Mutations in a minibinder against a DUF3253 domain-containing protein

The starting design is a 78-residue minibinder that lays its second and third helices, and the loop between them, against a DUF3253 domain-containing protein from Alphaproteobacteria. All structures and outcomes here are computed, not measured, so every statement about binding is a prediction from a modeled interface.

Target sequence: MVSEEDARRRQKASLDELILELTEERGADKTVCPSEVARAKRKENWQQLMGEIRVRAVKLADAGQIAIYRKGKPVDPHDFKGVYRLGLPDTE

Starting binder sequence: QNKKKEAIKIAKKLLKVSKNKRIRRILRRYLRMKGPSFYRVNAFLLRRVKRKYSKSKEESKLIDKLIKLFEKLAKEEQ

Folding the sequences together gives this model.
């Protein structure tokens, strides 16, 4: 449940910060849709952010901070197409 | 630069004493970061999990100290 204060805070956060926050909140065995990140950042025209979110997700995955998933399996961040989700990397 | 080294020291100490999976995951991700350390979101995540987690006096003091260091570091990046 997101308070008005949390919603306003999220709108001011960077996309990187939102990706890190939302993936950690979702937890080790679950993933976040990129549209959840976009909607957290902006109430209107959030679809325009989807390209930038992909760029940031790839950079964060390269840094080992998240993983990109398709159909429940991690994928190469530089070699995938179609619908994807964001999650924590495989735990040690 | 003293604050950055101190934050790493406290995070490593917390990993030795904390049994909370979420705290440990936040700390491990912070310690493995290359480039930006994302102090603001890490402070926020620690505050949220601290409220839900029952813990010793020592662990609580270390978490508070780390949160304050992260908040100061985040301000310095502004």
């Amino acid at each position: 449940m997101v308070s008005e204060e949390d919603a306003r805070r999220r709108q001011k956060a960077s996309l990187d910060e939102l990706i890190l926050e939302l993936t950690e909140e979702r937890g080790a065995d679950k993933t976040v849709c990129p549209s959840e990140v976009a909607r957290a950042k902006r109430k209107e025209n959030w679809q325009q952010l989807m390209g930038e979110i992909r760029v940031r997700a790839v950079k964060l995955a390269d840094a080992g901070q998240i993983a990109i998933y398709r159909k429940g399996k991690p994928v190469d961040p530089h070699d995938f197409k179609g619908v994807y989700r964001l999650g924590l990397p495989d735990t040690e | 630069q003293n604050k950055k080294k101190e934050a790493i020291k406290i995070a490593k100490k917390l990993l030795k004493v904390s049994k909370n999976k979420r705290i440990r995951r936040i700390l491990r991700r912070y310690l493995r970061m290359k480039g930006p350390s994302f102090y603001r979101v890490n402070a926020f995540l620690l505050r949220r999990v601290k409220r839900k987690y029952s813990k010793s006096k020592e662990e609580s003091k270390l978490i508070d100290k780390l949160i304050k260091l992260f908040e100061k570091l985040a301000k310095e990046e502004q």

On binder helix 2, Arg25 and Ile26 meet target Glu24, while Arg29 reaches target Leu20 and Gln65. In the binder's loop, Phe38 rests on target Asp16, Leu20 and Leu60. Helix 3 runs along the target's acidic Glu17, Glu21, Glu24 and Glu25 and passes its Arg9. Each design is made from, and compared with, the best so far, called the incumbent.

The first design combines R22K, R29E and R32V on helix 2. Binder Arg29 hydrogen-bonds to the backbone of target Leu20, while the other two arginines only graze the target. It scores far below the incumbent. No reliable pose emerges, possibly because Glu29 brings negative charge to an already acidic surface.

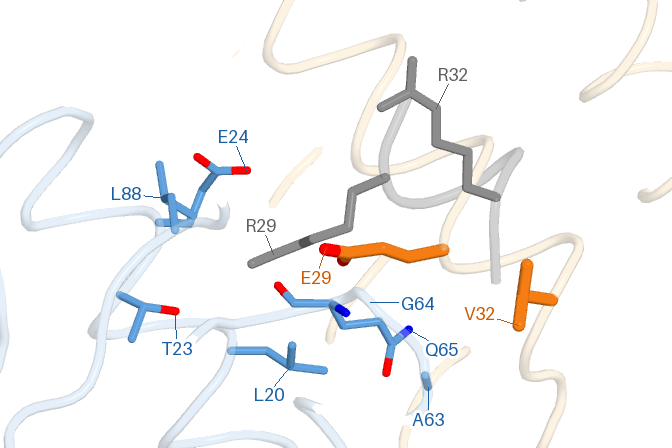
R29E and R32V, with old side chains in gray, new ones in orange, and target residues including Leu20, Glu24 and Gln65 in blue. In every panel, a dashed line is a polar contact in that particular model; the discussion ignores those that don't recur across predictions.

R40H, F44L and L45K alter helix 3, where Arg40 pairs with target Glu17, Phe44 lies against target Arg9 and Glu21, and Leu45 against target Glu21 and Glu24. The set is expected to hurt. The binder sits differently, with His40 on target Arg9 and Glu21, Lys45 salt-bridged to target Glu24, and Leu44 hardly in contact. The new ion pair may not repay the lost aromatic packing.

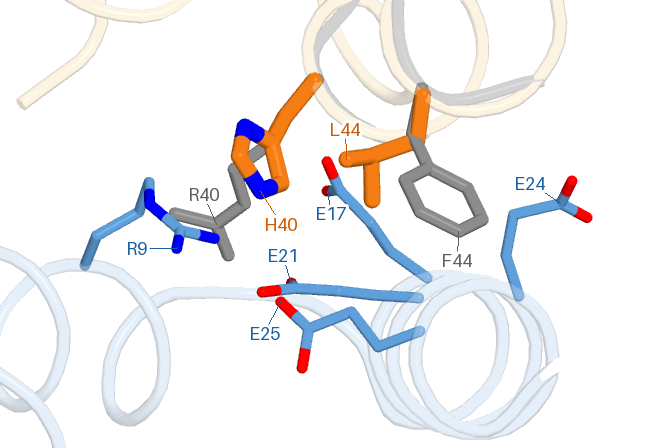
R40H and F44L near target Arg9, Glu17 and Glu21, with the old binder laid onto the new pose.

Y30W and F44Y exchange two aromatics. Binder Tyr30, on helix 2, has no lasting target contact, and Phe44 touches target Arg9 and Glu21. This design scores above the incumbent and replaces it. Tyr44 keeps the packing and adds a hydrogen bond to target Arg9, while Trp30 stays off the interface. Elsewhere, binder Met33 gains target Leu20, and binder Arg48 leaves target Asp6, Arg9 and Arg10. The added hydroxyl plausibly suits this charged patch, though neither mutation is tested alone.

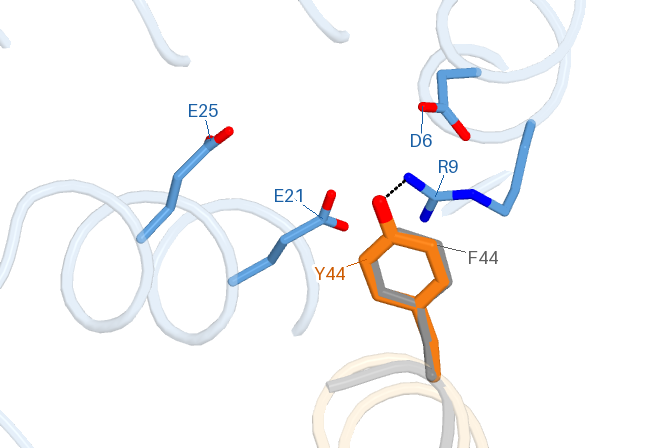
F44Y beside target Asp6, Arg9, Glu21 and Glu25.

Next come M33A in the loop and R40E and R48V on helix 3. Binder Met33 contacts target Leu20 and Gln65, while Arg40 and Arg48 form salt bridges to target Glu17 and Glu25, respectively. Together the mutations are expected to help, and all are carried forward. In a shifted pose, binder Val48 meets target Glu21, Arg29 pairs with target Glu24, and Arg22 bonds to the backbone of target Glu24 and Glu25. Ala33 makes little contact and Glu40 sits near the like-charged target Glu17, so the gain may come from the overall reseating.

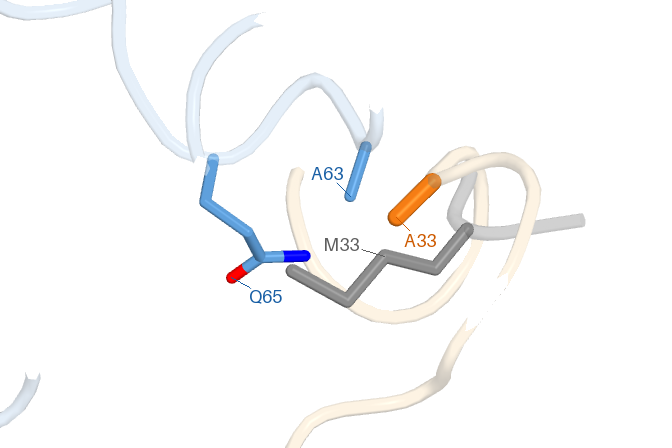
M33A near target Ala63 and Gln65, with the old binder laid onto the new pose.

Another design carries R25K, Y44I and R51E. Binder Arg25 pairs with target Glu24, and Arg51, on helix 3, with target Asp6. Tyr44 now hydrogen-bonds to target Arg9 and Glu21 and also covers target Ala13 and Glu17. The result falls far below the incumbent. It has no dependable pose, perhaps because both helices lose polar anchors at once.

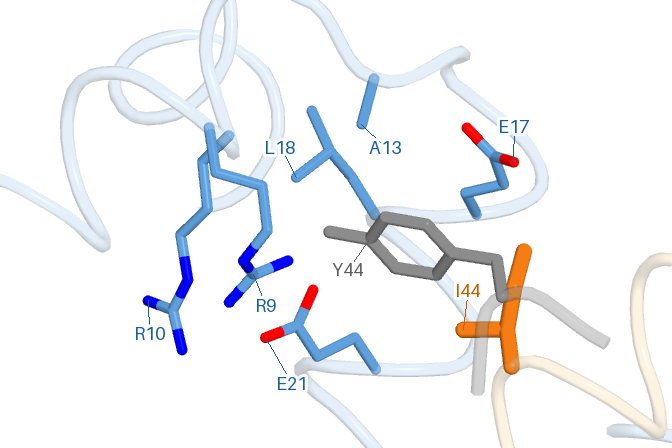
Y44I among target Arg9, Ala13, Glu17 and Glu21.

K34E and V48R change a loop lysine whose backbone bonds to that of target Ala63, and the valine resting on target Glu21. This pair is expected to hurt. Binder Glu34 makes no stable contact, and Arg48 presses against target Arg9, which Tyr44 no longer packs against. Charge repulsion and a loosened loop could both contribute.

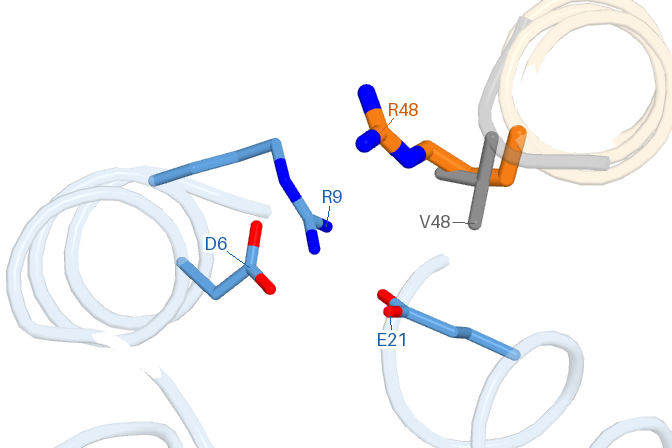
V48R with target Asp6, Arg9 and Glu21.

K34F, N42S and Y44F replace three hydrogen-bonding residues: Lys34 bonds through its backbone to target Ala63, Asn42 on helix 3 to target Gln65, and Tyr44 to target Arg9 and Glu21. The design scores far below the incumbent and cannot be placed with confidence. Losing the hydroxyl may matter, but the starting binder docks with Phe44, so that is unlikely to be the whole explanation.

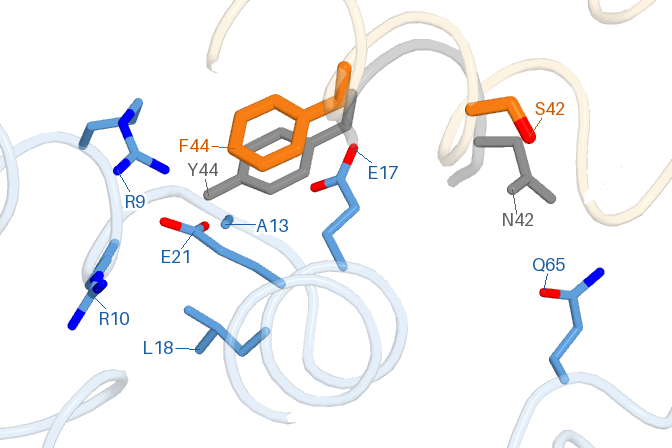
Y44F and N42S with target residues including Arg9, Glu21 and Gln65.

R29K, F38I and Y44I span the interface. Binder Arg29 engages target Glu24, Gln65 and Pro89, Phe38 lies on target Leu60, Ala63 and Gln65, and Tyr44 links target Arg9 and Glu21. The combination is expected to hurt badly. The pose shifts, leaving Lys29 bonded to the backbone of target Gly64, Ile38 brushing target Gln65, and Ile44 on target Glu17 and Leu20. Binder Arg25 also loses its salt bridge. Isoleucine probably cannot replace the broad faces of the rings, nor lysine the reach of arginine's hydrogen bonds.

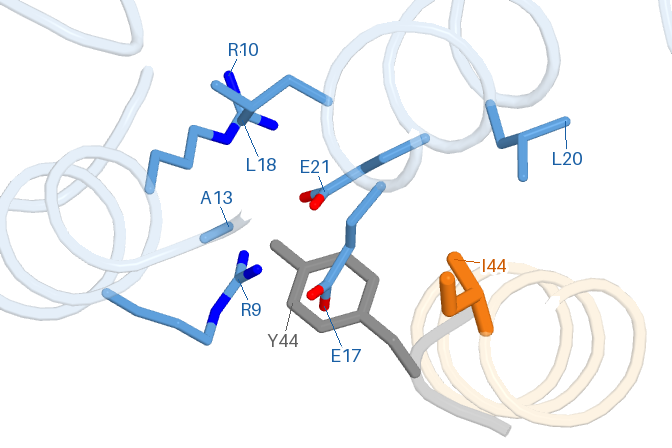
Y44I near target Arg9, Glu17, Leu20 and Glu21.

R22I, R25K and I26V all lie on helix 2. Arg22 bonds to the backbone of target Glu24 and Glu25, Arg25 contacts target Glu24 and Leu88, and Ile26 leans on target Glu24. This design scores below the incumbent. Val26 preserves its contact, but Ile22 and Lys25 only skim the surface, although binder Arg29 gains bonds to target Leu20 and Thr23. The lost salt bridge at position 25 suggests that positive charge alone is not enough there.

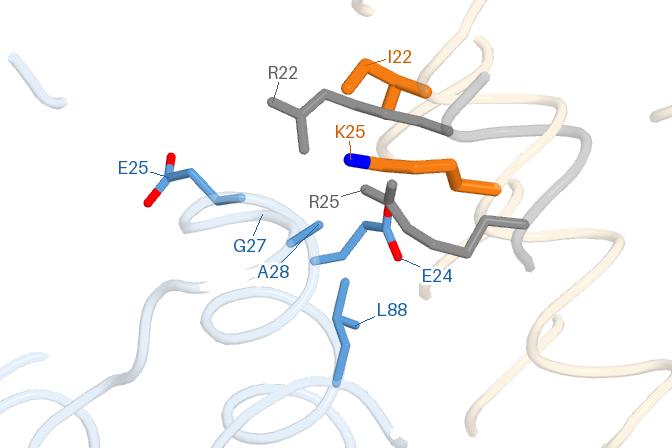
R25K and R22I beside target Glu24, Glu25, Gly27 and Leu88.

With R22M, A33R and N42R, the residues replaced are the arginine bonded to the backbone of target Glu24 and Glu25, the alanine just reaching target Ala63 and Gln65, and the asparagine bonded to target Gln65. These mutations are expected to hurt greatly. No convincing pose is found. Arg33 may crowd the closely approaching loops, but there are no contacts to confirm it.

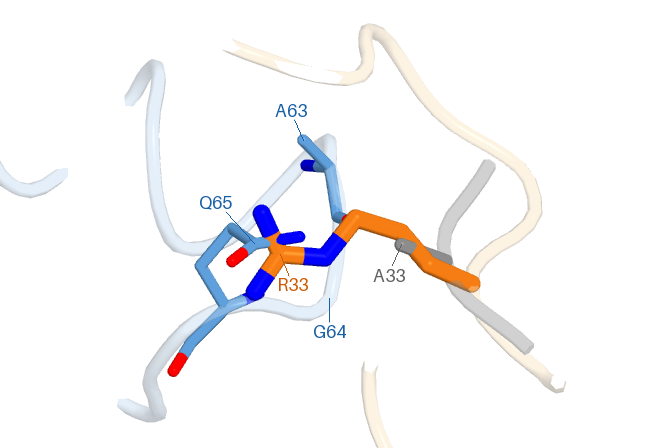
A33R near target Ala63, Gly64 and Gln65, with the variant laid onto the earlier design's pose.

S37G and N42R change a loop serine with no persistent target contact and the asparagine that bonds to target Gln65. Scoring above the incumbent, this design takes its place. Binder Arg42 retains that bond, and Gly37 stays out of contact. As the pose shifts, binder Arg25 gains a bond to the backbone of target Glu24 and Arg29 to that of target Leu20, while Arg22 gives up its backbone bonds. Glycine may let the loop settle differently, though the mutations' effects are not separated.

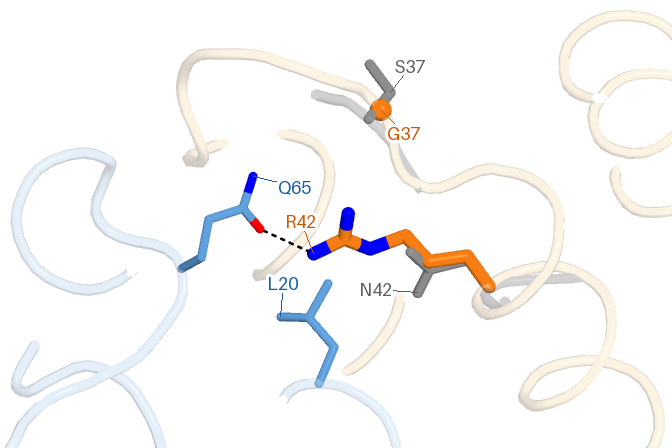
N42R and S37G near target Leu20 and Gln65, with the old binder laid onto the new pose.

R29M and A33E follow. Binder Arg29 now bonds to target Thr23 and the backbone of target Leu20 and Gln65, and pairs with target Glu24, while Ala33 nestles against target Gln65. The design lands far below the incumbent. In a shifted pose, Met29 touches target Gln65 and Pro89 without any polar bonds, Glu33 scarcely reaches the target, and binder Lys34 loses its backbone bond to target Ala63. Removal of the arginine's network is a likely cause.

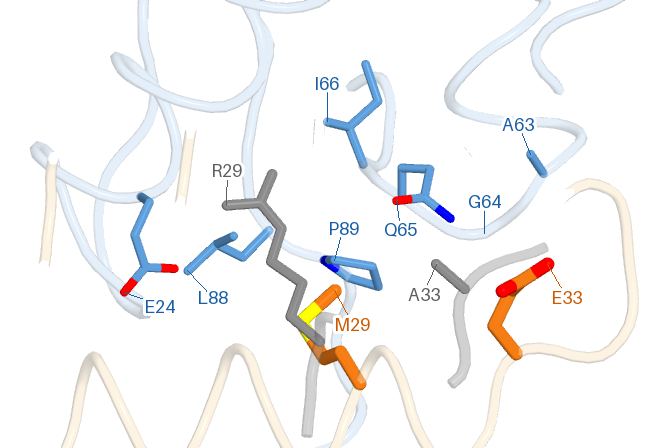
R29M and A33E among target Glu24, Ala63, Gln65 and Pro89.

K34H and Y44R replace the lysine whose backbone bonds to target Ala63 and Gln65 and the tyrosine on target Arg9 and Glu21. They are expected to hurt severely. Binder His34 keeps the lysine's contacts, whereas Arg44 loses the hydrogen bond and the contact with target Glu21, and puts positive charge beside target Arg9. That makes position 44 the likelier culprit.

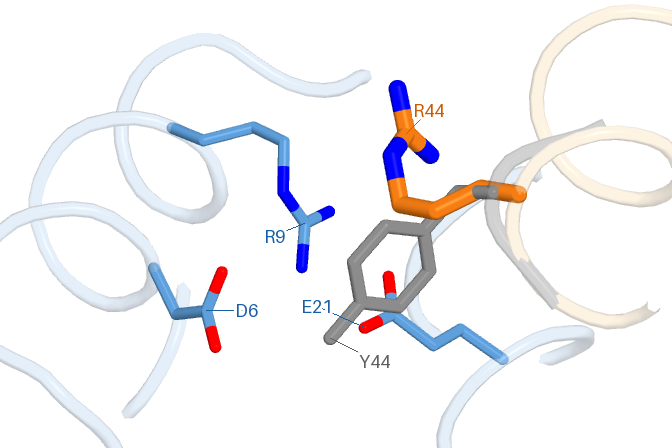
Y44R beside target Asp6, Arg9 and Glu21.

V41A, R42N and R51K sit on helix 3. Val41 touches target Glu17 and Glu21, Arg42 bonds to target Gln65, and Arg51 now has no regular partner. The design scores about level with the incumbent, which stays. Ala41 contacts target Asp16 and Glu17, Asn42 still bonds to target Gln65, and Lys51 pairs with target Glu5, but binder Arg29 loses its bonds to target Leu20 and Thr23. Gains and losses appear to cancel.

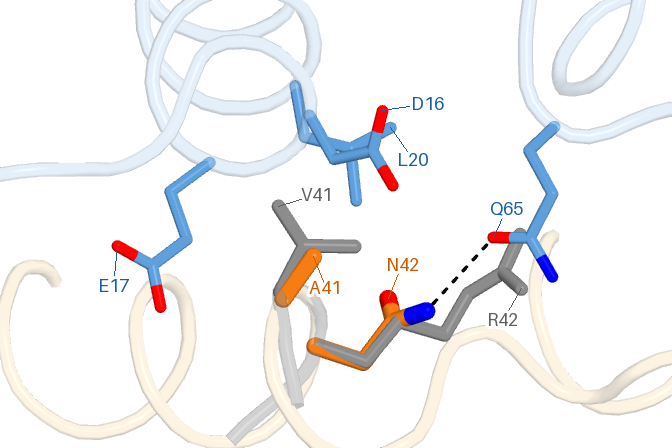
V41A and R42N near target Asp16, Glu17 and Gln65, with the old binder laid onto the new pose.

R25W and L45K act on both sides of target Glu24. Binder Arg25 holds its side chain and backbone and lies against target Gly27 and Leu88, while Leu45 covers target Glu21 and Glu24. This pair scores far below the incumbent. No trustworthy pose results, plausibly because bulky, uncharged tryptophan cannot reproduce the arginine's grip, although Lys45 may share the blame.

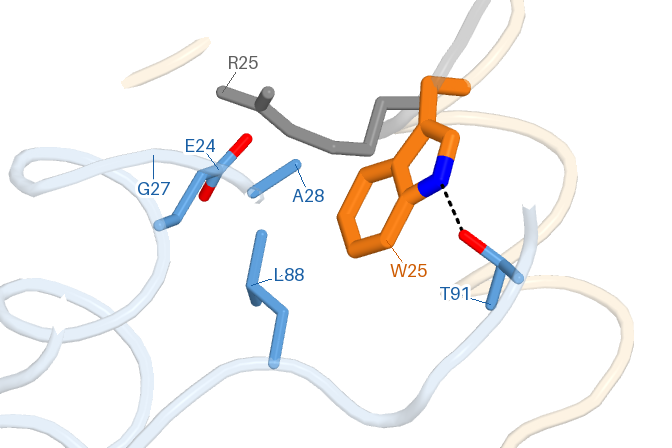
R25W with target Glu24, Gly27, Ala28 and Leu88.

I26Y, E40H and V41R change the isoleucine on target Glu24, the glutamate near target Glu17, and the valine on target Glu17 and Glu21. The set is expected to hurt a great deal. The binder adopts another pose, in which Arg41 bonds to target Leu20, Thr23, Glu24 and Gln65, while Tyr26 and His40 make little or no contact. Arg41 thus takes the site that binder Arg29 holds in the incumbent, suggesting that this site can draw an arginine at the expense of the wider fit.

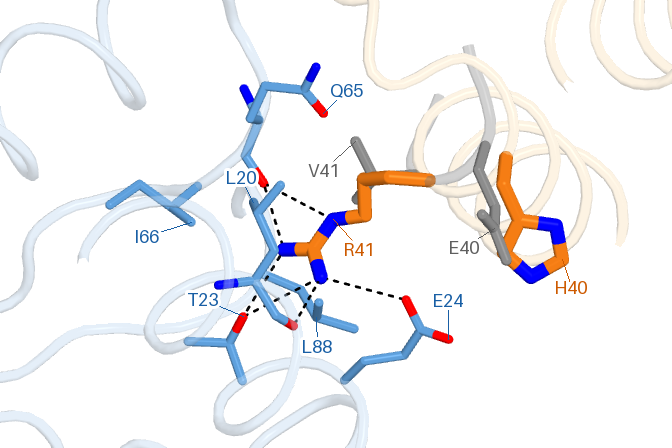
V41R and E40H near target Leu20, Thr23, Glu24 and Gln65, with the old binder laid onto the new pose.

The best design overall carries Y30W, M33A, S37G, R40E, N42R, F44Y and R48V. It scores far above the start, and its interface is predicted with confidence.

Final binder sequence: QNKKKEAIKIAKKLLKVSKNKRIRRILRRWLRAKGPGFYEVRAYLLRVVKRKYSKSKEESKLIDKLIKLFEKLAKEEQ

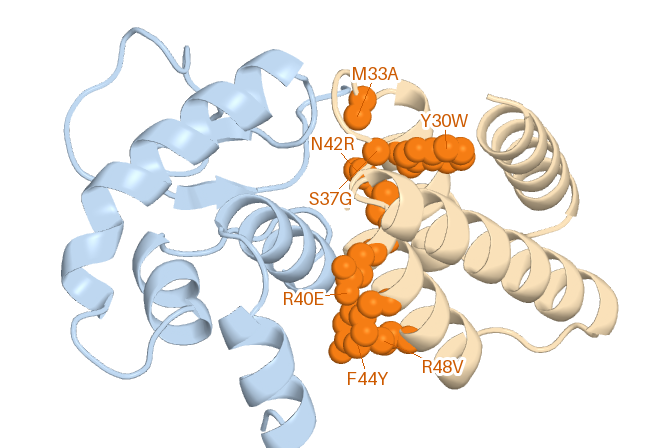
The whole final complex, with the target in pale blue, the binder in pale orange, and side chains that differ from the start as orange spheres.

The predictions favor arginines at binder positions 25 and 29, where they can pair with target Glu24 and bond to nearby backbone. They favor tyrosine at 44, offering a ring and a hydroxyl to the patch formed by target Arg9 and Glu21. In the binder's loop, the preferred arrangement has small residues at 33 and 37, backbone bonds to target Ala63 and Gln65, and Phe38 over target Leu20 and Leu60. Aliphatic side chains at binder positions 26, 41 and 45 supply packing, and either arginine or asparagine at 42 can bond to target Gln65.

Because the mutations come in groups, these preferences are inferences. The predictions disfavor replacing either anchoring arginine, even with lysine, removing the ring at 38 or 44, placing a large charged residue at 33, and bringing arginine near target Arg9 from 44 or 48. Acidic as this surface is, designs that add positive charge at 41 or 45 are also expected to bind less well.